The binder covers a largely hydrophobic surface of a VOC family protein from Staphylococcus auricularis, formed by a set of strands and the loops and helices beside them. It is an 84-residue minibinder that meets this surface with its first and third helices and its N-terminal loop. All structures here are computed, and each effect on binding is a prediction drawn from them, not a measurement.

Target sequence: MESIQYFNFQKSLAALNFYEKYLGATNIKRIGGDSDMFKYLPEAYQVDEDFTFHASFEIMGQTFFCSDTMKNKRIDNSGANVTFTFDYENETERKKAIDFFNEAVEGGCEAAIPLAPTAWSKLYGLFNDPFGVTWMINAN

Starting design: SKKGLPKKDMKKFMKLVKKEIKWFFKQLKKARAKGLSARSIVYGVDIPADEKATEEENQQEAKESLVLLFQRLPTQFFRWLRKQ

Modelled complex:
């Protein structure tokens, strides 16, 4: 049995494009309204081409899923947190995490806690992305 | 859209989707004959239709229910991702 974080967005395509550009997302596989699988549907059931039924992607070697909401209510992702943790002594992973954090902030994420040593962690920080998701680094 | 599944796996997935569409509309017809909401198909329990809903609201509910069914096919996606 596995656990995979599943995000629900107003527009997953916008999130996926941002993640690819600024958070290093790779292996993106999307099924959207532009798929041939929907040509069989009656006109009343067709969706916009940019609607996302399901997508998968990888960030920092981890798999994530997402899809678009059909609800007219605002999506609140502020309670959804992703933490990448590793041994501080691992120079390769430390460099990846620093680059990840810096590129995210350069791309417009808010560094709610700048990446730095703390009293209880050798390298800690968190940033908020434009879609309400919080991403954290915690190396000891 | 940026990177598709292998052509063989996409063809298998398309067959599954076509079967789900056909099954959904069959179930929708049955549900409406019983006075049930299209949401009954998705959740697997009898949910009474809203007697005050307009024809447009019922159509939107059916569309949302179909979309929810497609969003429940992540098992096939997960299997395809693991084969990569």
């Amino acid at each position: 049995m596995e656990s995979i974080q599943y995000f629900n967005f107003q527009k997953s395509l916008a999130a996926l494009n941002f993640y690819e550009k600024y958070l290093g997302a790779t292996n993106i596989k999307r099924i959207g309204g532009d798929s041939d699988m929907f040509k069989y549907l009656p006109e009343a059931y067709q969706v916009d081409e940019d609607f996302t039924f399901h997508a998968s992607f990888e960030i920092m070697g981890q798999t994530f899923f997402c899809s678009d909401t059909m609800k007219n209510k605002r999506i609140d992702n502020s309670g959804a947190n992703v933490t990448f943790t590793f041994d501080y002594e691992n120079e390769t992973e430390r460099k990846k995490a620093i680059d990840f954090f810096n590129e995210a902030v350069e791309g417009g994420c808010e560094a709610a806690i700048p990446l730095a040593p703390t009293a209880w962690s050798k390298l800690y920080g968190l940033f908020n992305d434009p879609f309400g998701v919080t991403w954290m680094i915690n190396a000891n | 859209s940026k990177k598709g599944l292998p052509k063989k796996d996409m063809k298998k997935f398309m067959k599954l989707v076509k079967k789900e569409i056909k099954w959904f509309f069959k179930q929708l017809k049955k549900a409406r004959a019983k006075g049930l909401s299209a949401r009954s198909i998705v959740y697997g329990v009898d949910i009474p239709a809203d007697e005050k809903a307009t024809e447009e609201e019922n159509q939107q509910e059916a569309k949302e229910s179909l979309v929810l069914l497609f969003q429940r096919l992540p098992t096939q996606f997960f299997r395809w991702l693991r084969k990569q």

Each design is compared with the template, meaning the best design so far. The first carries F70L in the binder's third helix, where Phe70 rests against target Phe53. The edit is predicted to improve binding, and this design becomes the template. Leu70 keeps that contact and adds target Met37, while binder Lys18 and Gln71 gain hydrogen bonds. The smaller side chain may let the helices settle more closely in this setting.

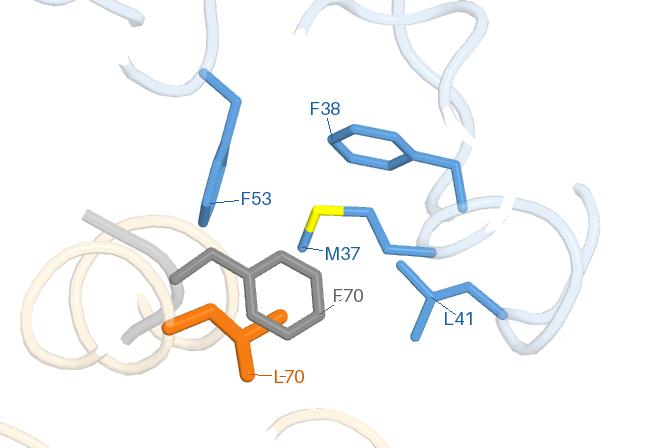
F70L beside target Met37, Phe38, Leu41 and Phe53, with the old side chain in gray, the new one in orange and target residues in blue. Throughout, dashed lines are the polar contacts of just the one model drawn; only those that persist from model to model count as bonds in the text.

M14R replaces a first-helix methionine that touches target Asp36, Met37 and Tyr40. Predicted affinity is essentially unchanged, and the template stays. Of those partners, Arg14 keeps only Met37, forming no salt bridge with the aspartate. New hydrophobic contacts from binder Phe13 and Val17 may offset the losses.

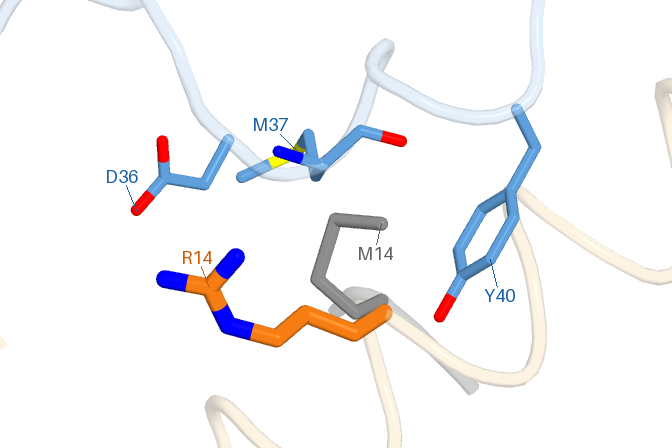
M14R with target Asp36, Met37 and Tyr40.

G4A+Q59E alters binder Gly4, a loop residue that grazes target Arg30, and Gln59, which lies against target Ala44 and Tyr45 from the third helix. The pair is predicted to impair binding and is dropped. Ala4 has no lasting contact, while Glu59 adds a hydrogen bond to target Tyr45 but loses Ala44. Either a stiffer loop or the added negative charge could be responsible.

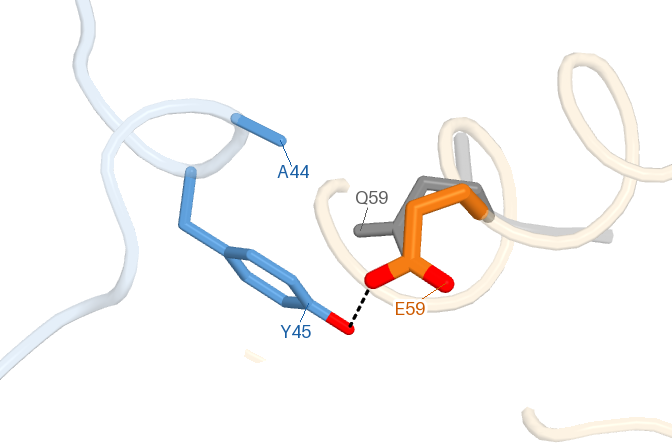
Q59E with target Ala44 and Tyr45.

In the N-terminal loop, K3Y replaces a lysine that only brushes target Ile28 and Arg30. Predicted affinity is far higher, and the edit is carried forward. Tyr3 nestles among target Leu13, Leu16, Glu20, Ile28 and Arg30 and hydrogen-bonds to Asn17 and Glu20, while its backbone pairs with that of Arg30. These contacts probably fasten a loosely held loop between a target helix and strand.

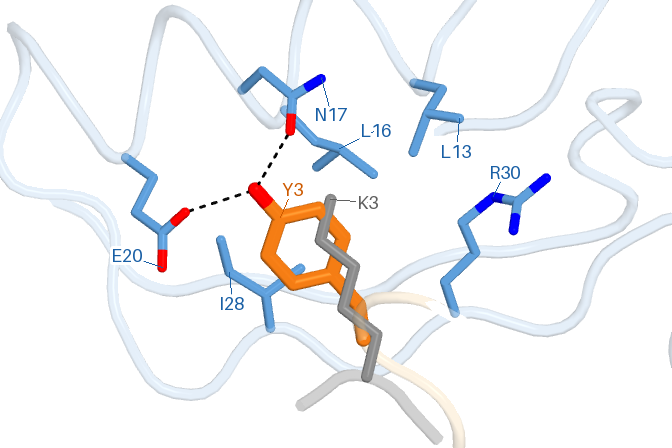
K3Y with target Leu13, Leu16, Asn17, Glu20, Ile28 and Arg30.

T75L changes a third-helix threonine in contact with target Phe65. It is predicted to diminish binding and is not kept. Leu75 meets the same phenylalanine, while the binder's first helix trades contacts with target Asp36 and Tyr40 for others with Met37 and Phe38. These shifts do not clearly explain the loss.

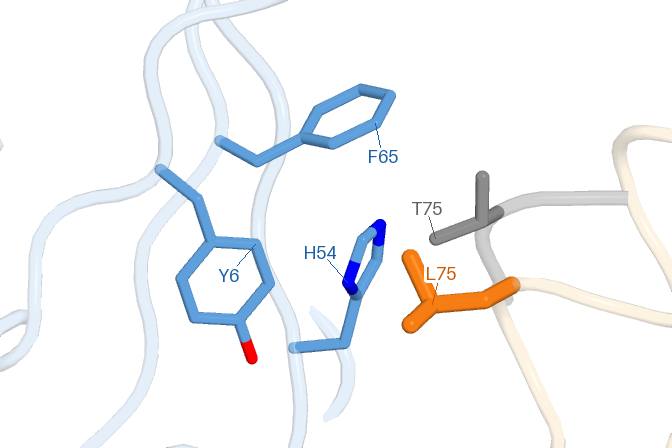
T75L with target Tyr6, His54 and Phe65.

F13L+P74I edits both contacting helices: binder Phe13 touches target Ile31 and Phe53, and binder Pro74 touches target Phe53 and His54. Together the edits are predicted to boost binding, and both enter the template. Leu13 now meets target Ile31 and Met37, while Ile74 keeps the proline's partners and adds Ile31. Binder Met10 also joins this patch. Removing a proline may steady the helix, and the aliphatic side chains may fit better around target Ile31, but neither edit can be credited alone.

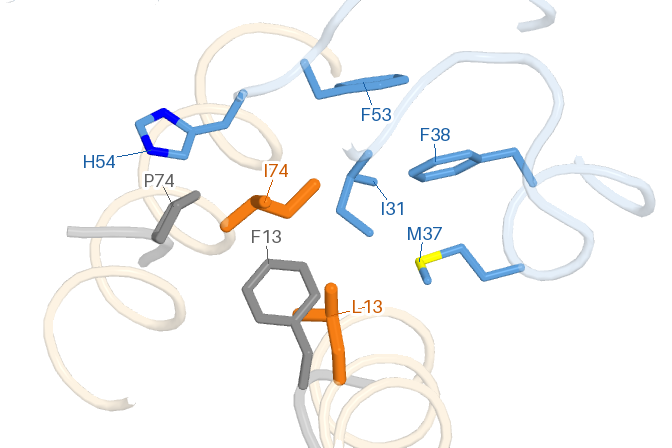
F13L+P74I with target Ile31, Met37, Phe38, Phe53 and His54.

L13W+K63T replaces the leucine beside target Ile31 and Met37, along with a third-helix lysine that lies along target Tyr45 and Met70 and hydrogen-bonds to the Gln46 backbone. Predicted affinity is far lower, so the template stands. Trp13 retains the leucine's partners. Thr63 still touches target Tyr45 and bonds to the Ala44 backbone, but reaches neither Gln46 nor Met70. Lost reach at position 63, crowding at position 13, or both may account for the drop.

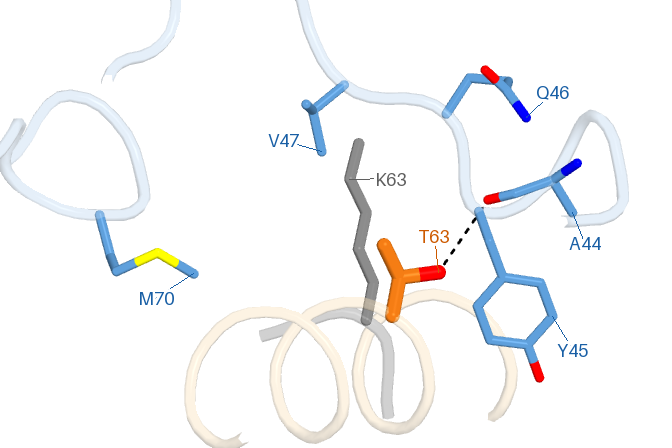
K63T with target Ala44, Tyr45, Gln46, Val47 and Met70.

L28K+L70F changes binder Leu28, a first-helix residue at the fringe of target Tyr45, and binder Leu70, which now contacts target Phe38 and Phe53. The design scores level with the template and is set aside. Lys28 remains peripheral, and Phe70 keeps both partners while adding target Leu41. Leucine's earlier advantage at position 70 may therefore depend on its surroundings, unless L28K masks a loss.

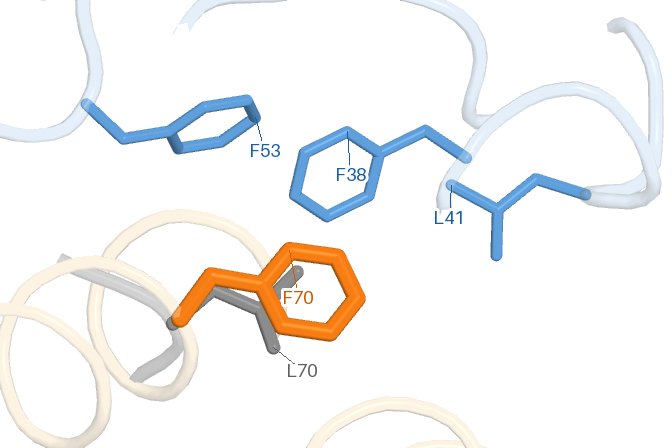
L70F with target Phe38, Leu41 and Phe53.

Binder Phe24, also in the first helix, makes only glancing contact with target Tyr45. The edit F24M is predicted to be harmless but brings no gain, leaving the template in place. Met24 has no persistent partner on the target, which suggests that this position contributes little.

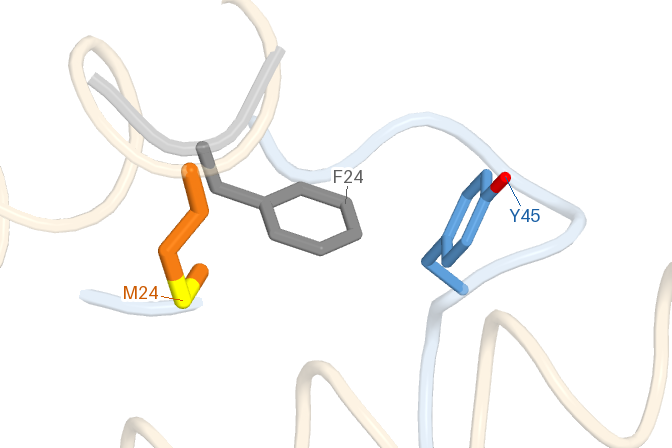
F24M with target Tyr45.

L28F puts an aromatic ring where binder Leu28 skims target Tyr45. Predicted binding holds steady, and the edit is not adopted. Phe28 engages the tyrosine no more than leucine or lysine does, so the position probably lies too far out to matter.

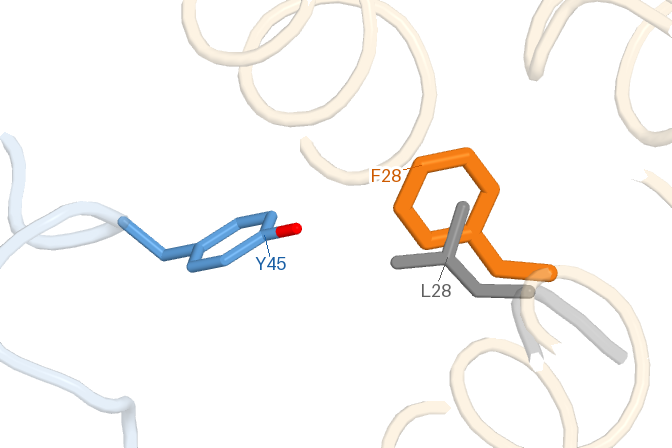
L28F with target Tyr45.

Y3R+F78Y alters binder Tyr3, lodged between the target helix bearing Glu20 and the strand bearing Arg30, and binder Phe78, which covers target Lys29, Ile31, His54, Ala55 and Ser56 from the third helix. Predicted affinity is about the same, and the template is retained. Arg3 loses target Leu13, Leu16 and Lys29, but keeps the hydrogen bonds to Asn17 and the Arg30 backbone and forms a salt bridge with Glu20. Tyr78 preserves most of the ring's contacts and bonds to the backbone of target Lys29. Polar gains may balance the lost packing, although the two edits could also offset each other.

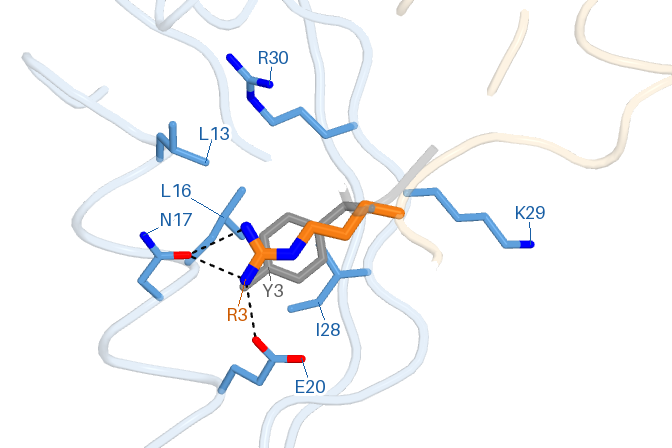
Y3R with target Leu13, Leu16, Asn17, Glu20, Ile28, Lys29 and Arg30.

E64M removes the charge from a third-helix position that leans on target Met70. The design scores alongside the template and does not replace it. Met64 makes the same contact, so a more hydrophobic side chain apparently adds little here.

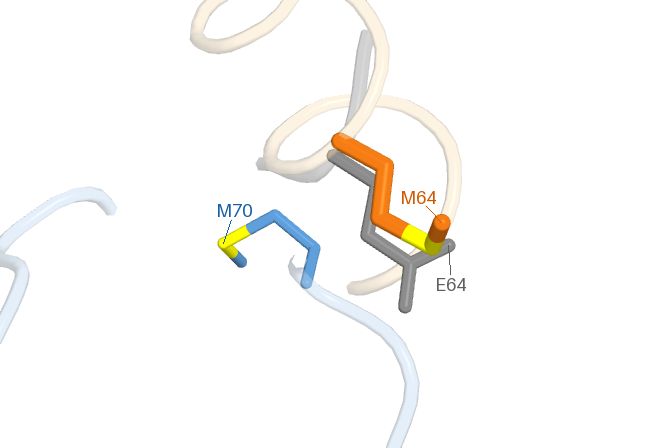
E64M with target Met70.

M10F+Q60I changes binder Met10, which contacts target Ile31 and Met37 from the first helix, and binder Gln60, which scarcely reaches target Met70 from the third. The combination is predicted to be neutral, and neither edit is kept. Phe10 holds only target Met37, and Ile60 has no stable contact. Both positions seem tolerant, though they are tested only together.

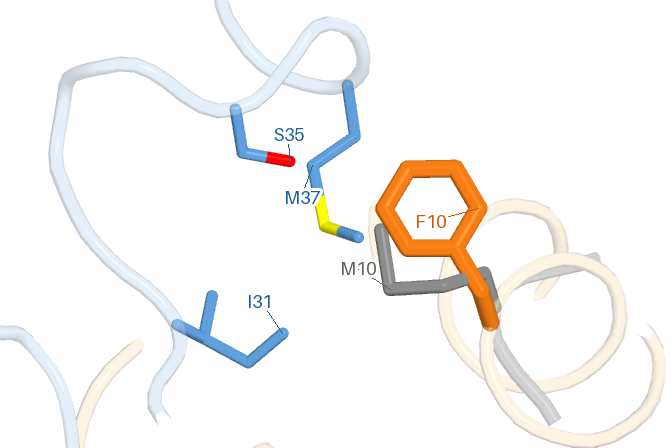
M10F with target Ile31, Ser35 and Met37.

F78H places a smaller, more polar ring where binder Phe78 spans target Lys29, Ile31, His54, Ala55 and Ser56. This edit is predicted to be harmful, and phenylalanine stays. His78 hydrogen-bonds to target His54 and reaches Phe65, but gives up Ile31 and Ser56. The new bond probably cannot repay the loss of hydrophobic cover on Ile31, which both phenylalanine and tyrosine provide.

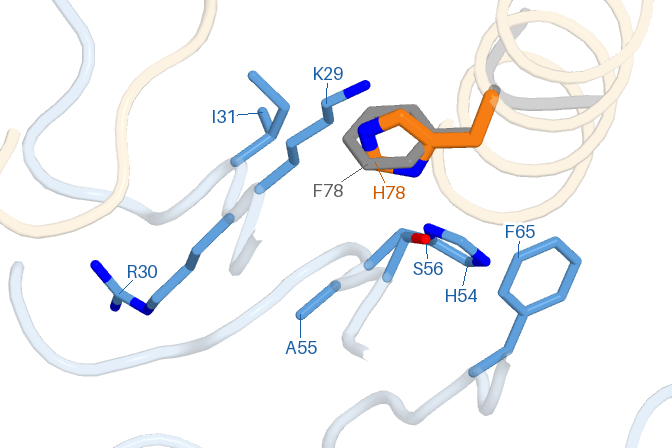
F78H with target Lys29, Ile31, His54, Ala55, Ser56 and Phe65.

I74Y replaces the binder isoleucine seated against target Ile31, Phe53 and His54. The design scores far below the template in predicted binding and is discarded. Tyr74 has the same partners, so these alone do not explain the result. Elsewhere, binder Tyr3, Met10 and Val17 lose their respective contacts with target Lys29, Met37 and Phe38, suggesting that the bulky ring disturbs the surrounding fit.

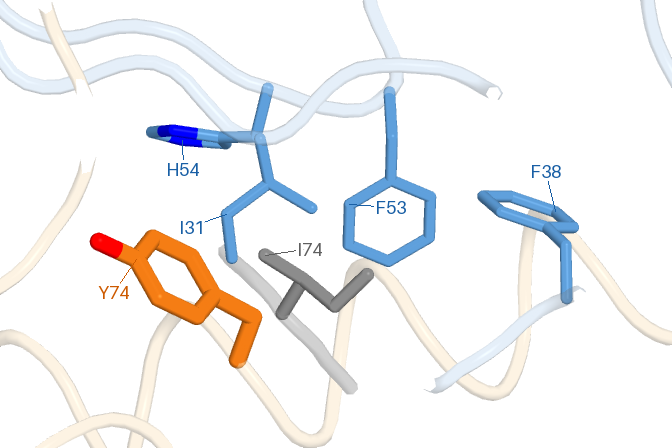
I74Y with target Ile31, Phe38, Phe53 and His54.

E64A shortens the binder glutamate next to target Met70. Binding is predicted to be unaffected, and the template is unchanged. Ala64 hardly reaches the methionine, so this contact appears dispensable, consistent with the result for E64M.

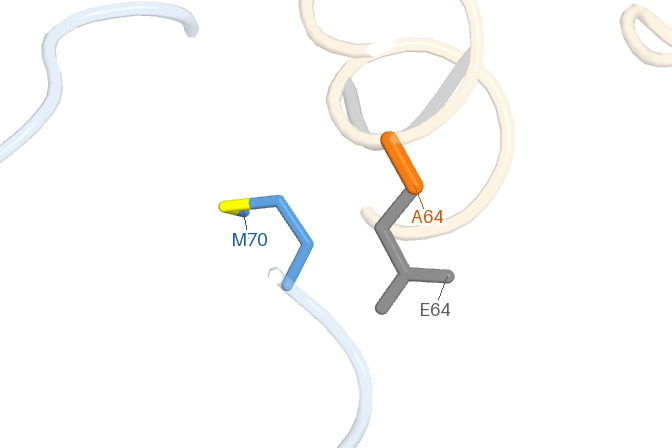
E64A with target Met70.

The best design overall is K3Y+F13L+F70L+P74I. Its predicted binding is far better than that of the starting design, and its interface is modeled with confidence.

Final design: SKYGLPKKDMKKLMKLVKKEIKWFFKQLKKARAKGLSARSIVYGVDIPADEKATEEENQQEAKESLVLLLQRLITQFFRWLRKQ

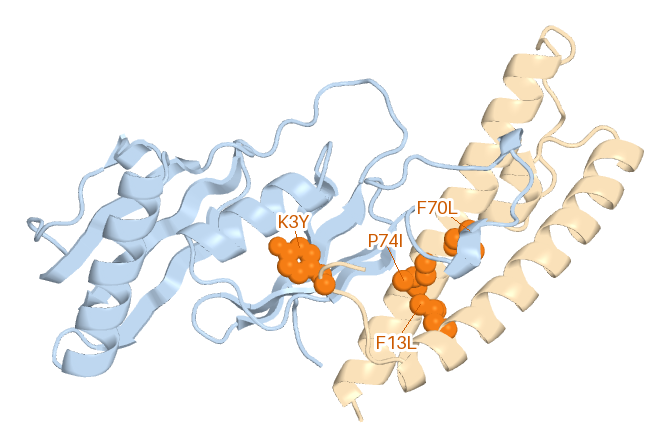
The final complex, with the target in pale blue, the binder in pale orange and the side chains that differ from the start as orange spheres.

Against this target, the predictions favor a binder whose N-terminal loop is anchored at position 3, with a side chain that bonds to target Asn17 and Glu20 and a backbone that pairs with Arg30. Tyrosine does this well, and arginine appears comparable when accompanied by F78Y. In the center, they favor medium-sized aliphatic residues at binder positions 13 and 74, around target Ile31, Met37 and Phe53. Leucine suits position 70, although phenylalanine may serve in some settings, and position 78 does best with a ring large enough to cover target Ile31. Binder Val17, Ile21, Phe25, Leu66 and Val67 supply further hydrophobic contacts but are never varied, while positions 24, 28 and 64 tolerate change without benefit.

The predictions disfavor tyrosine at binder position 74 strongly, and also histidine at 78 and leucine at 75. On the less direct evidence of paired edits, they favor keeping binder Gly4, Gln59 and the long side chain of Lys63, and avoiding tryptophan at position 13.